Biochemist: What is the target, and where is its site?

Structural biologist: It is the UPF0235 protein F1847_02835 from Thermodesulfobacterium, possibly just one domain. The site spans several strands and a lysine-rich loop. Every structure and binding effect here is computed rather than measured.

Biochemist: The target reads: MVLEVKVHPEKKKDRVLGYKLPNFLEVELRAKPQNNQANEALKQLLSTIFKISEGQIKIIKGKTQPKKLVNLEGLDQSQFEVYIKKFLKKE

The starting antibody Fv, numbered sequentially along each chain, reads: VH: QVQLVESGPALVKPTQTLTLTCSFSGFSLSTSDLGVSWIRQPPGKALEWLALIIIDDYKAYSSSLKTRLTISKDTSKSQVVLTMTNMDPVDTATYYCARTYFYEGTDDFAIDLWGRGTLVTVSS VL: QPVLTQPPSASGTPGQRVTISCSGSSSLTESSAVSWYQQVPGTAPKLLIYGNSNRPSGVPDRFSGSKSATSASLAISGLQSEDEADYYCAAEDSDRMAITVFGGGTKLTVL

Backbone model:
């Protein structure tokens, strides 16, 4: 599925701020925005949340911007909702 | 071998719904680097972008026309369909379908391949 | 709504250099990528430049693009009679993801 992701870099921890159905996610990352560091941290966070490999995560647009389109290969809408709710309960 | 071809009615009456089909070949919408866009051009006027569809039915619409537009795809037929409701004489234009390419490693994108266009006239 | 402003017309003589501007305070940011399209009358548009300055295969090197902050430019050197066409810039809408905005177009006349 394709997500719209809003990223806030250079924060104290990698975490989910919130989500909106069907396909919006807002996150904070510790990584700096330079040299693709925030994008790699984003893929690592999404891999952890959705239990997919980083190779299944492709940034389609917004590689240099806080607003991004991200493809999660092999994930559907029902899986998105289940995994994100489970992740937020543990935080 | 890579091409897009628009099809649909040449004449539509005011208030009717326009349905346009884009048949494409030589590429697929099964990867995240490609999409199909619709663009129109009223006679003697500028290009106006209408809509985009990409992998997993992610869609974007012109903000001013969003309530009148629906884009869909049939991957098995290599087709994209645009519908536009409540047609008016000001909607008379050449309608293009075109391929949008998202370049890997950058934020660059382009409308890199265009159909020949189809003229749609809206008149009573 | 975002607007990309181009001069409505431009002209030059064969062999000269012509530039066409594209500006937009809300549609172009420093991080925006601009593309340019050529439309010969009666034909579909053709991609000339993507990513501000990159030429796709088959586009002559006399076409070049550049961008600063909120302004982009297409330059045509060694102007030829077949360059007589309409030219459009395009960029992504700064407020809405995946929405494209075209400039108003520039009619180039080769004298």

In the first round, do VH Y58->H, G105->Q and F109->Y with VL M97->E compromise predicted binding?

Structural biologist: Yes, severely. Originally VH Y58 lies against target V2, E4 and L69 and hydrogen-bonds to E4, while VL M97 rests on target K67, K68 and L69. VH G105 and F109 only graze the target. The variant cannot be placed reliably, so no culprit emerges.

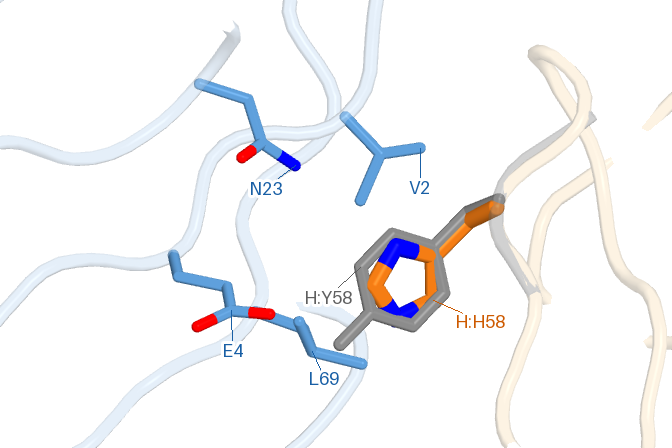
VH Y58->H overlaid on the earlier pose near target V2, E4 and L69, with the old side chain gray, the new orange and the target blue. Only one of the repeated predictions is pictured each time, with dashes for its possible hydrogen bonds; a bond that most other predictions lack is treated as absent in the text.

Biochemist: Is the modelled effect of VH D56->S, D107->M and F109->L with VL S31->H positive, negative or null?

Structural biologist: Strongly negative, with no dependable pose. VH D107 hydrogen-bonds to the backbone of target loop residues G62, K63 and T64, which methionine's side chain cannot mimic. That may matter, though VH D56, which bonds to the target M1 backbone, changes too.

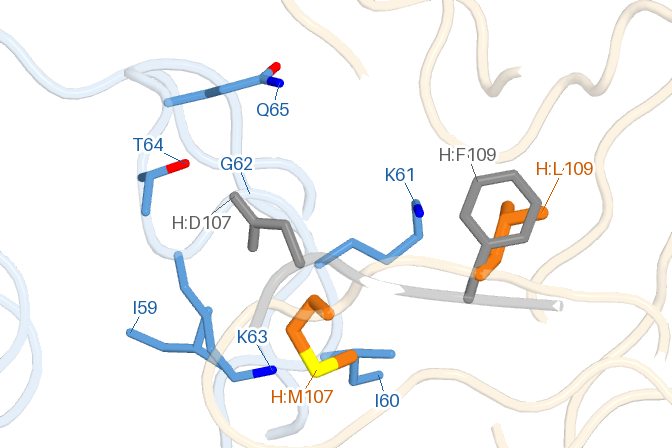
VH D107->M and F109->L overlaid on the earlier pose beside target I59 to Q65.

Biochemist: What is the expected outcome of VH G105->A, T106->D and D107->N?

Structural biologist: Probably diminished binding. All three face the target loop, where VH T106 makes a backbone hydrogen bond to K63. Asparagine keeps aspartate's size but loses its charge, perhaps a drawback near lysines; the pose is too uncertain to tell.

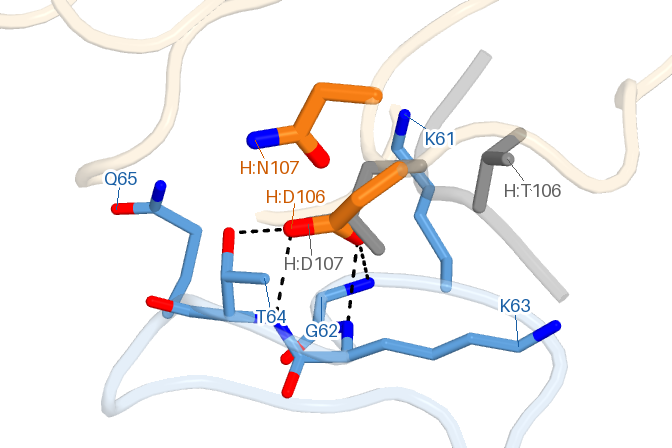
VH D107->N and T106->D beside target K61 to Q65.

Biochemist: By your estimate, do VH G105->Y and D107->W with VL M97->Y strengthen, weaken or preserve binding?

Structural biologist: They weaken it greatly, by this estimate. Large rings might crowd the target loop, and the aspartate's hydrogen bonds are forfeited, but there is no trustworthy pose to check.

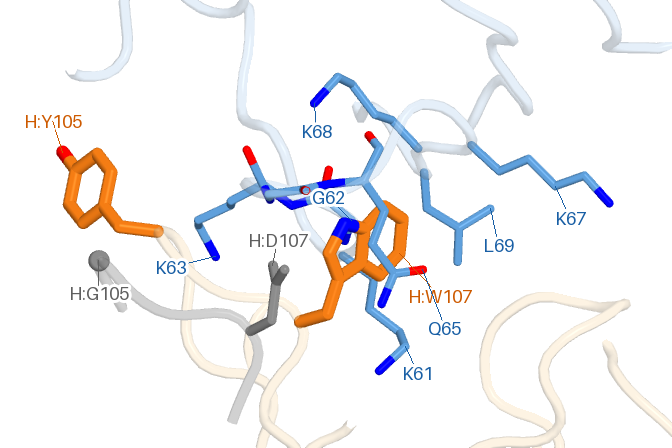
VH D107->W and G105->Y overlaid on the earlier pose near target K61 to Q65.

Biochemist: Does VH D56->G leave predicted binding unchanged?

Structural biologist: No, it rises sharply, making this the incumbent. Glycine gives up the hydrogen bond to target M1 and only brushes that residue. Elsewhere, VH E104 gains a salt bridge to target K63 and VH F109 settles against target K61, while VH T106 loses its backbone bond. Perhaps removing the aspartate lets the antibody sit better.

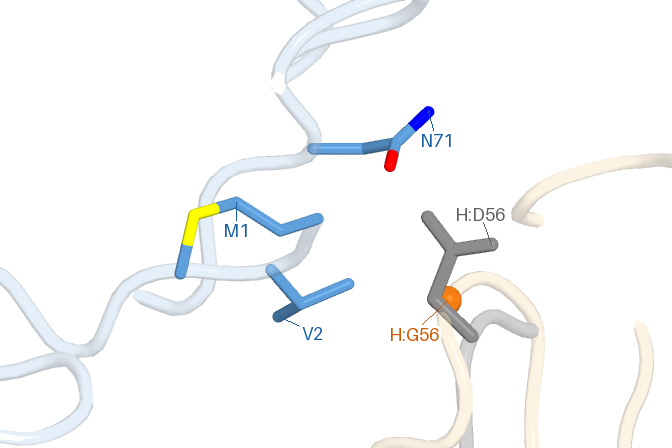
VH D56->G near target M1, V2 and N71.

Biochemist: With VH S32->L, I55->P and D107->R, would modelled binding suffer?

Structural biologist: Yes, badly, and no credible pose remains. VH S32 sits against target I60, with VH I55 at the fringe nearby. Arginine at VH 107 would bring positive charge to a lysine-rich loop, though proline could also distort CDR-H2.

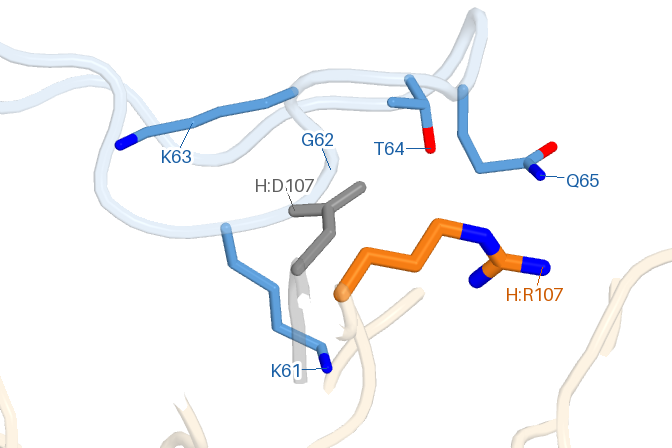
VH D107->R beside target K61 to Q65.

Biochemist: Do VH G56->R and Y58->H with VL A98->Y compromise predicted binding relative to the incumbent?

Structural biologist: Yes, heavily. Bulk replaces small residues skirting target M1 and L69, and the tyrosine bonded to target E4 goes. The placement is unreliable, so these effects cannot be separated.

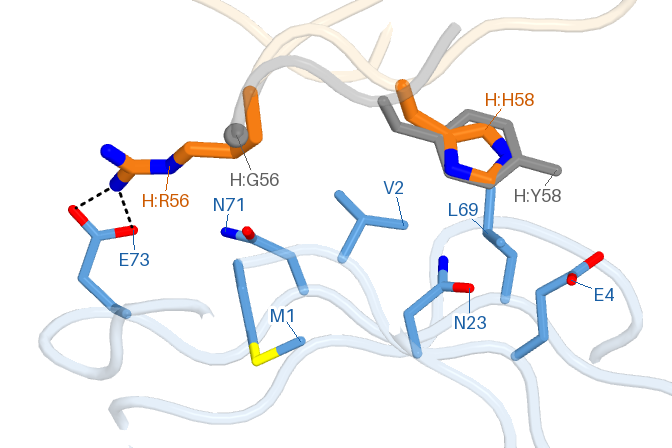
VH Y58->H and G56->R near target M1, V2, E4 and L69.

Biochemist: Is the computed effect of VH I55->V and T106->V with VL A98->L positive, negative or null?

Structural biologist: Positive, and all three carry forward. VH V55 now nestles against target N71, and VL L98 lies against target L69, which alanine scarcely reached. VH 106 has no lasting contact either way, and VL M97 loses target K68. Closer nonpolar packing plausibly helps, but no substitution is isolated.

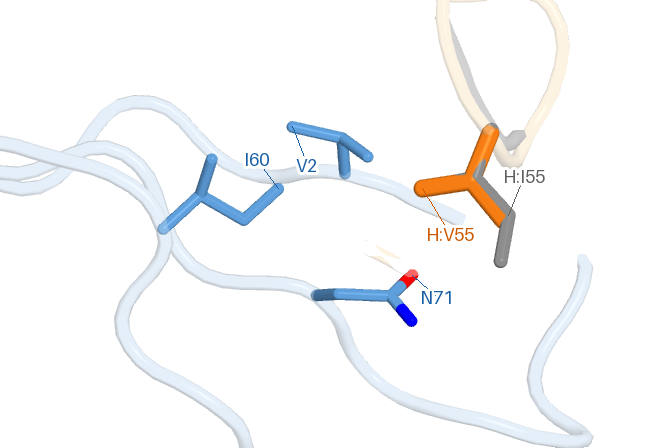
VH I55->V near target V2, I60 and N71.

Biochemist: What do you expect from VH S32->L, V55->L and D107->K with VL S94->T?

Structural biologist: Probably much diminished binding. VH K107 abandons the aspartate's hold on the target loop, VH L55 leaves target N71, and VL T94 loses a faint touch on target K67. VH L32 adds contact with N71, and small gains appear elsewhere, but I suspect losing the loop outweighs them.

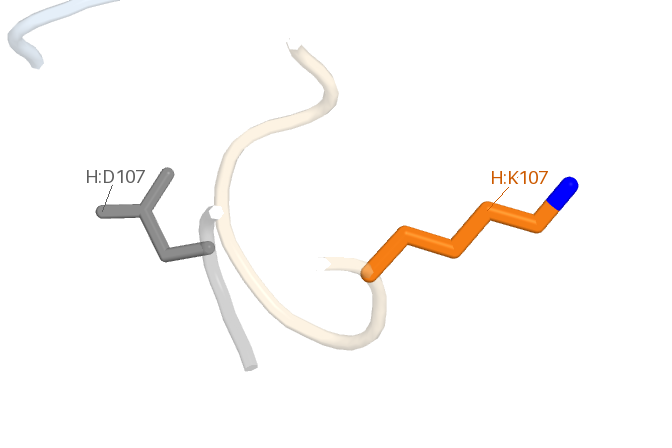
VH D107->K, with the old binder overlaid on the new pose and no target residue near enough to draw.

Biochemist: What is your estimate for VL S94->P?

Structural biologist: It roughly preserves predicted binding, and the incumbent stays. Serine only skims target K67 and proline makes no stable contact, so little seems at stake.

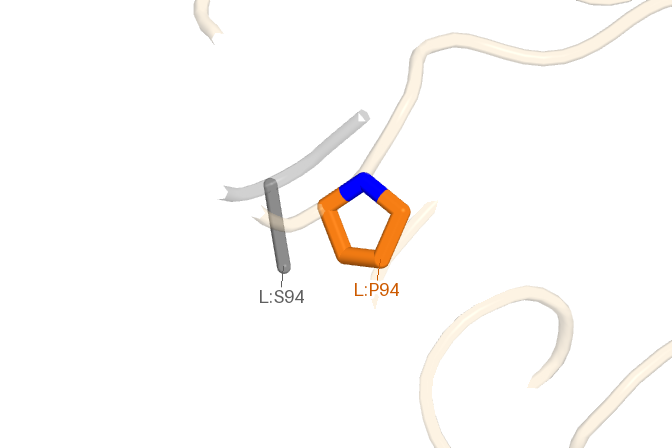
VL S94->P, with no target residue near enough to draw.

Biochemist: Does VH Y58->H alone leave modelled binding unchanged?

Structural biologist: No, it goes down. Histidine still lies against target V2, E4 and L69, but hydrogen-bonds to N23 instead of E4. Although VL M97 regains target K68, tyrosine's longer reach and hydroxyl appear to suit the glutamate better.

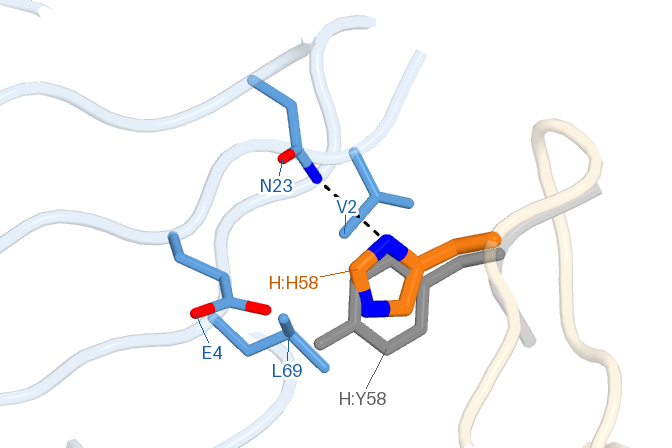
VH Y58->H among target V2, E4, N23 and L69.

Biochemist: With VL D95->I, would predicted binding suffer?

Structural biologist: No, it would hold about steady, so the incumbent remains. Both residues merely graze target K67, suggesting this charge contributes little. VL M97 picks up target K68 without evident benefit.

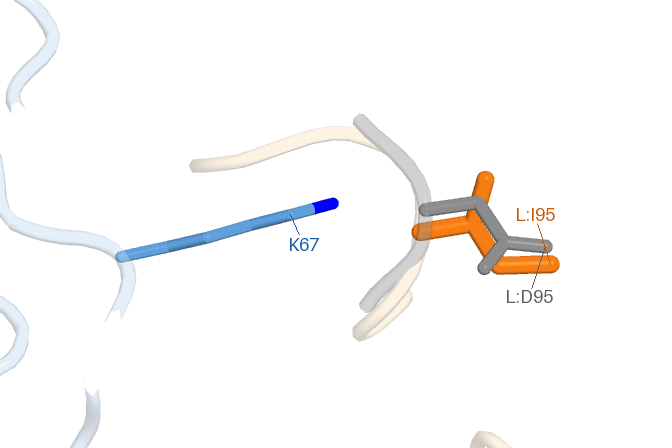
VL D95->I near target K67.

Biochemist: Do VH S32->T and Y101->R with VL S94->P and M97->F compromise computed binding?

Structural biologist: No, they improve it, giving a new incumbent. VL F97 spreads over target E4, K67, K68 and L69, where methionine lay against K61 and L69; a ring suits leucine and the hydrocarbon stems of lysines. VH T32 extends from target I60 to K58 and N71, as VH V55 eases off N71. VH R101 has no persistent contact, and VL P94 was neutral alone. Broader packing is a likely explanation, with credit shared.

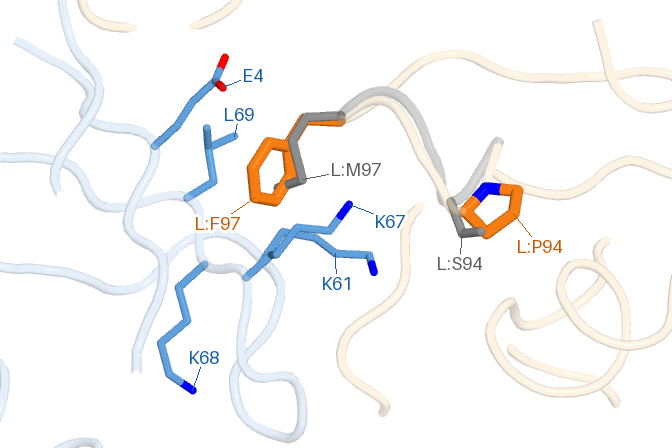
VL M97->F and S94->P near target E4, K61, K67, K68 and L69.

Biochemist: Is the predicted effect of VH V55->I and G56->D with VL T29->D and F97->M positive, negative or null?

Structural biologist: Strongly negative. VH D56 recovers its hydrogen bond to target M1, and VL M97 lacks the ring's contact with target E4. VH 55 stays marginal and VL 29 stays clear of the target. The result fits the earlier benefit of removing that aspartate, without isolating it.

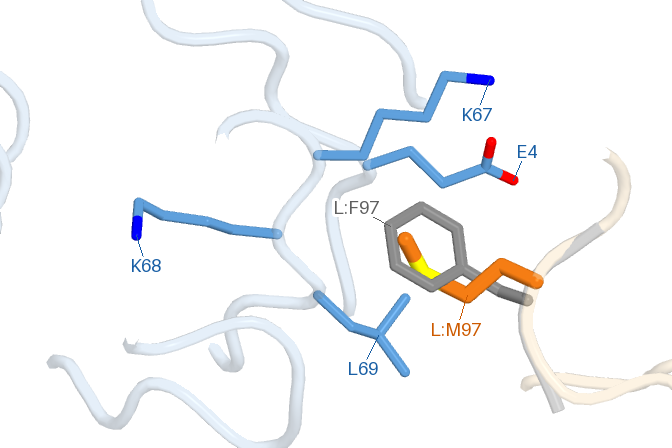
VL F97->M near target E4, K67, K68 and L69.

Biochemist: What is the expected outcome of VH Y58->L and D108->N with VL S31->R?

Structural biologist: Probably far weaker binding, with no reliable placement. Leucine cannot supply tyrosine's hydrogen bond to target E4. That is my suspect, since VH D108 and VL S31 only brush target K61 and Q65 respectively, though both substitutions also add net positive charge.

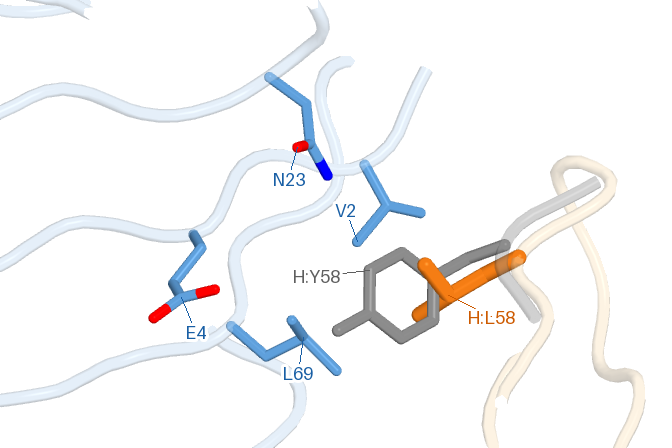
VH Y58->L near target V2, E4, N23 and L69.

Biochemist: By your estimate, do VH R101->K and D108->T with VL R96->N and F97->M strengthen, weaken or preserve binding?

Structural biologist: They weaken it, by this estimate. VL M97 trades target K67 for K61, and VH D107 loses its grip on target K63, bonding through backbone to K61. The other substituted residues make no lasting contact. A new hydrogen bond from VH T32 to target K58 apparently cannot compensate.

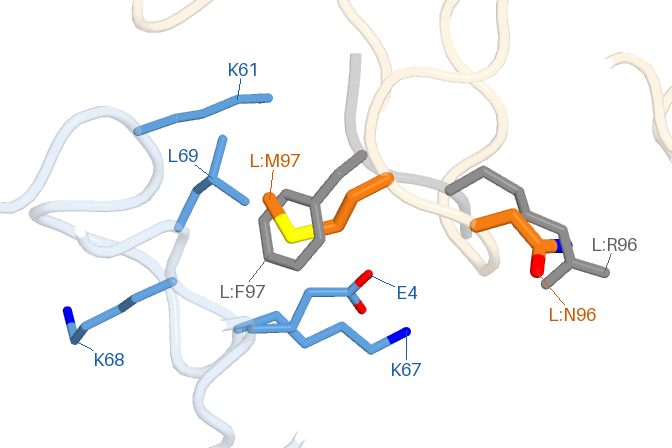
VL F97->M and R96->N near target E4, K61, K67, K68 and L69.

Biochemist: Which design comes out best?

Structural biologist: The incumbent, carrying VH S32->T, I55->V, D56->G, Y101->R and T106->V with VL S94->P, M97->F and A98->L. It is predicted to bind far better than the start, with a confidently modelled interface: VH: QVQLVESGPALVKPTQTLTLTCSFSGFSLSTTDLGVSWIRQPPGKALEWLALIIVGDYKAYSSSLKTRLTISKDTSKSQVVLTMTNMDPVDTATYYCARTRFYEGVDDFAIDLWGRGTLVTVSS VL: QPVLTQPPSASGTPGQRVTISCSGSSSLTESSAVSWYQQVPGTAPKLLIYGNSNRPSGVPDRFSGSKSATSASLAISGLQSEDEADYYCAAEDPDRFLITVFGGGTKLTVL

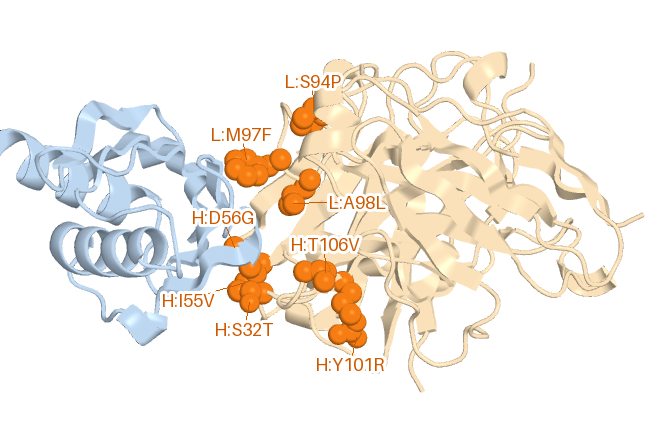
The final complex, with the target pale blue, the binder pale orange and side chains differing from the start as orange spheres.

Biochemist: So what does this target want from a binder?

Structural biologist: The predictions favor acidic residues facing its lysine-rich loop: VH D107 bonding to the backbone of target G62 and K63, VH E104 pairing with target K58 and K63, and VL E92 with target K61. Across the strands, they favor tyrosine at VH 58 for target E4, with VL F97 and L98 covering target L69. VH T32 and F102 lie against target I60, and VH F109 against target K61.

Glycine is preferred to aspartate at VH 56, despite the lost hydrogen bond, while VL 94 and 95 seem tolerant. Avoid restoring VH D56 or replacing VH Y58. Keep VH D107 too: every variant lacking it is predicted to bind worse, although each also carries other substitutions.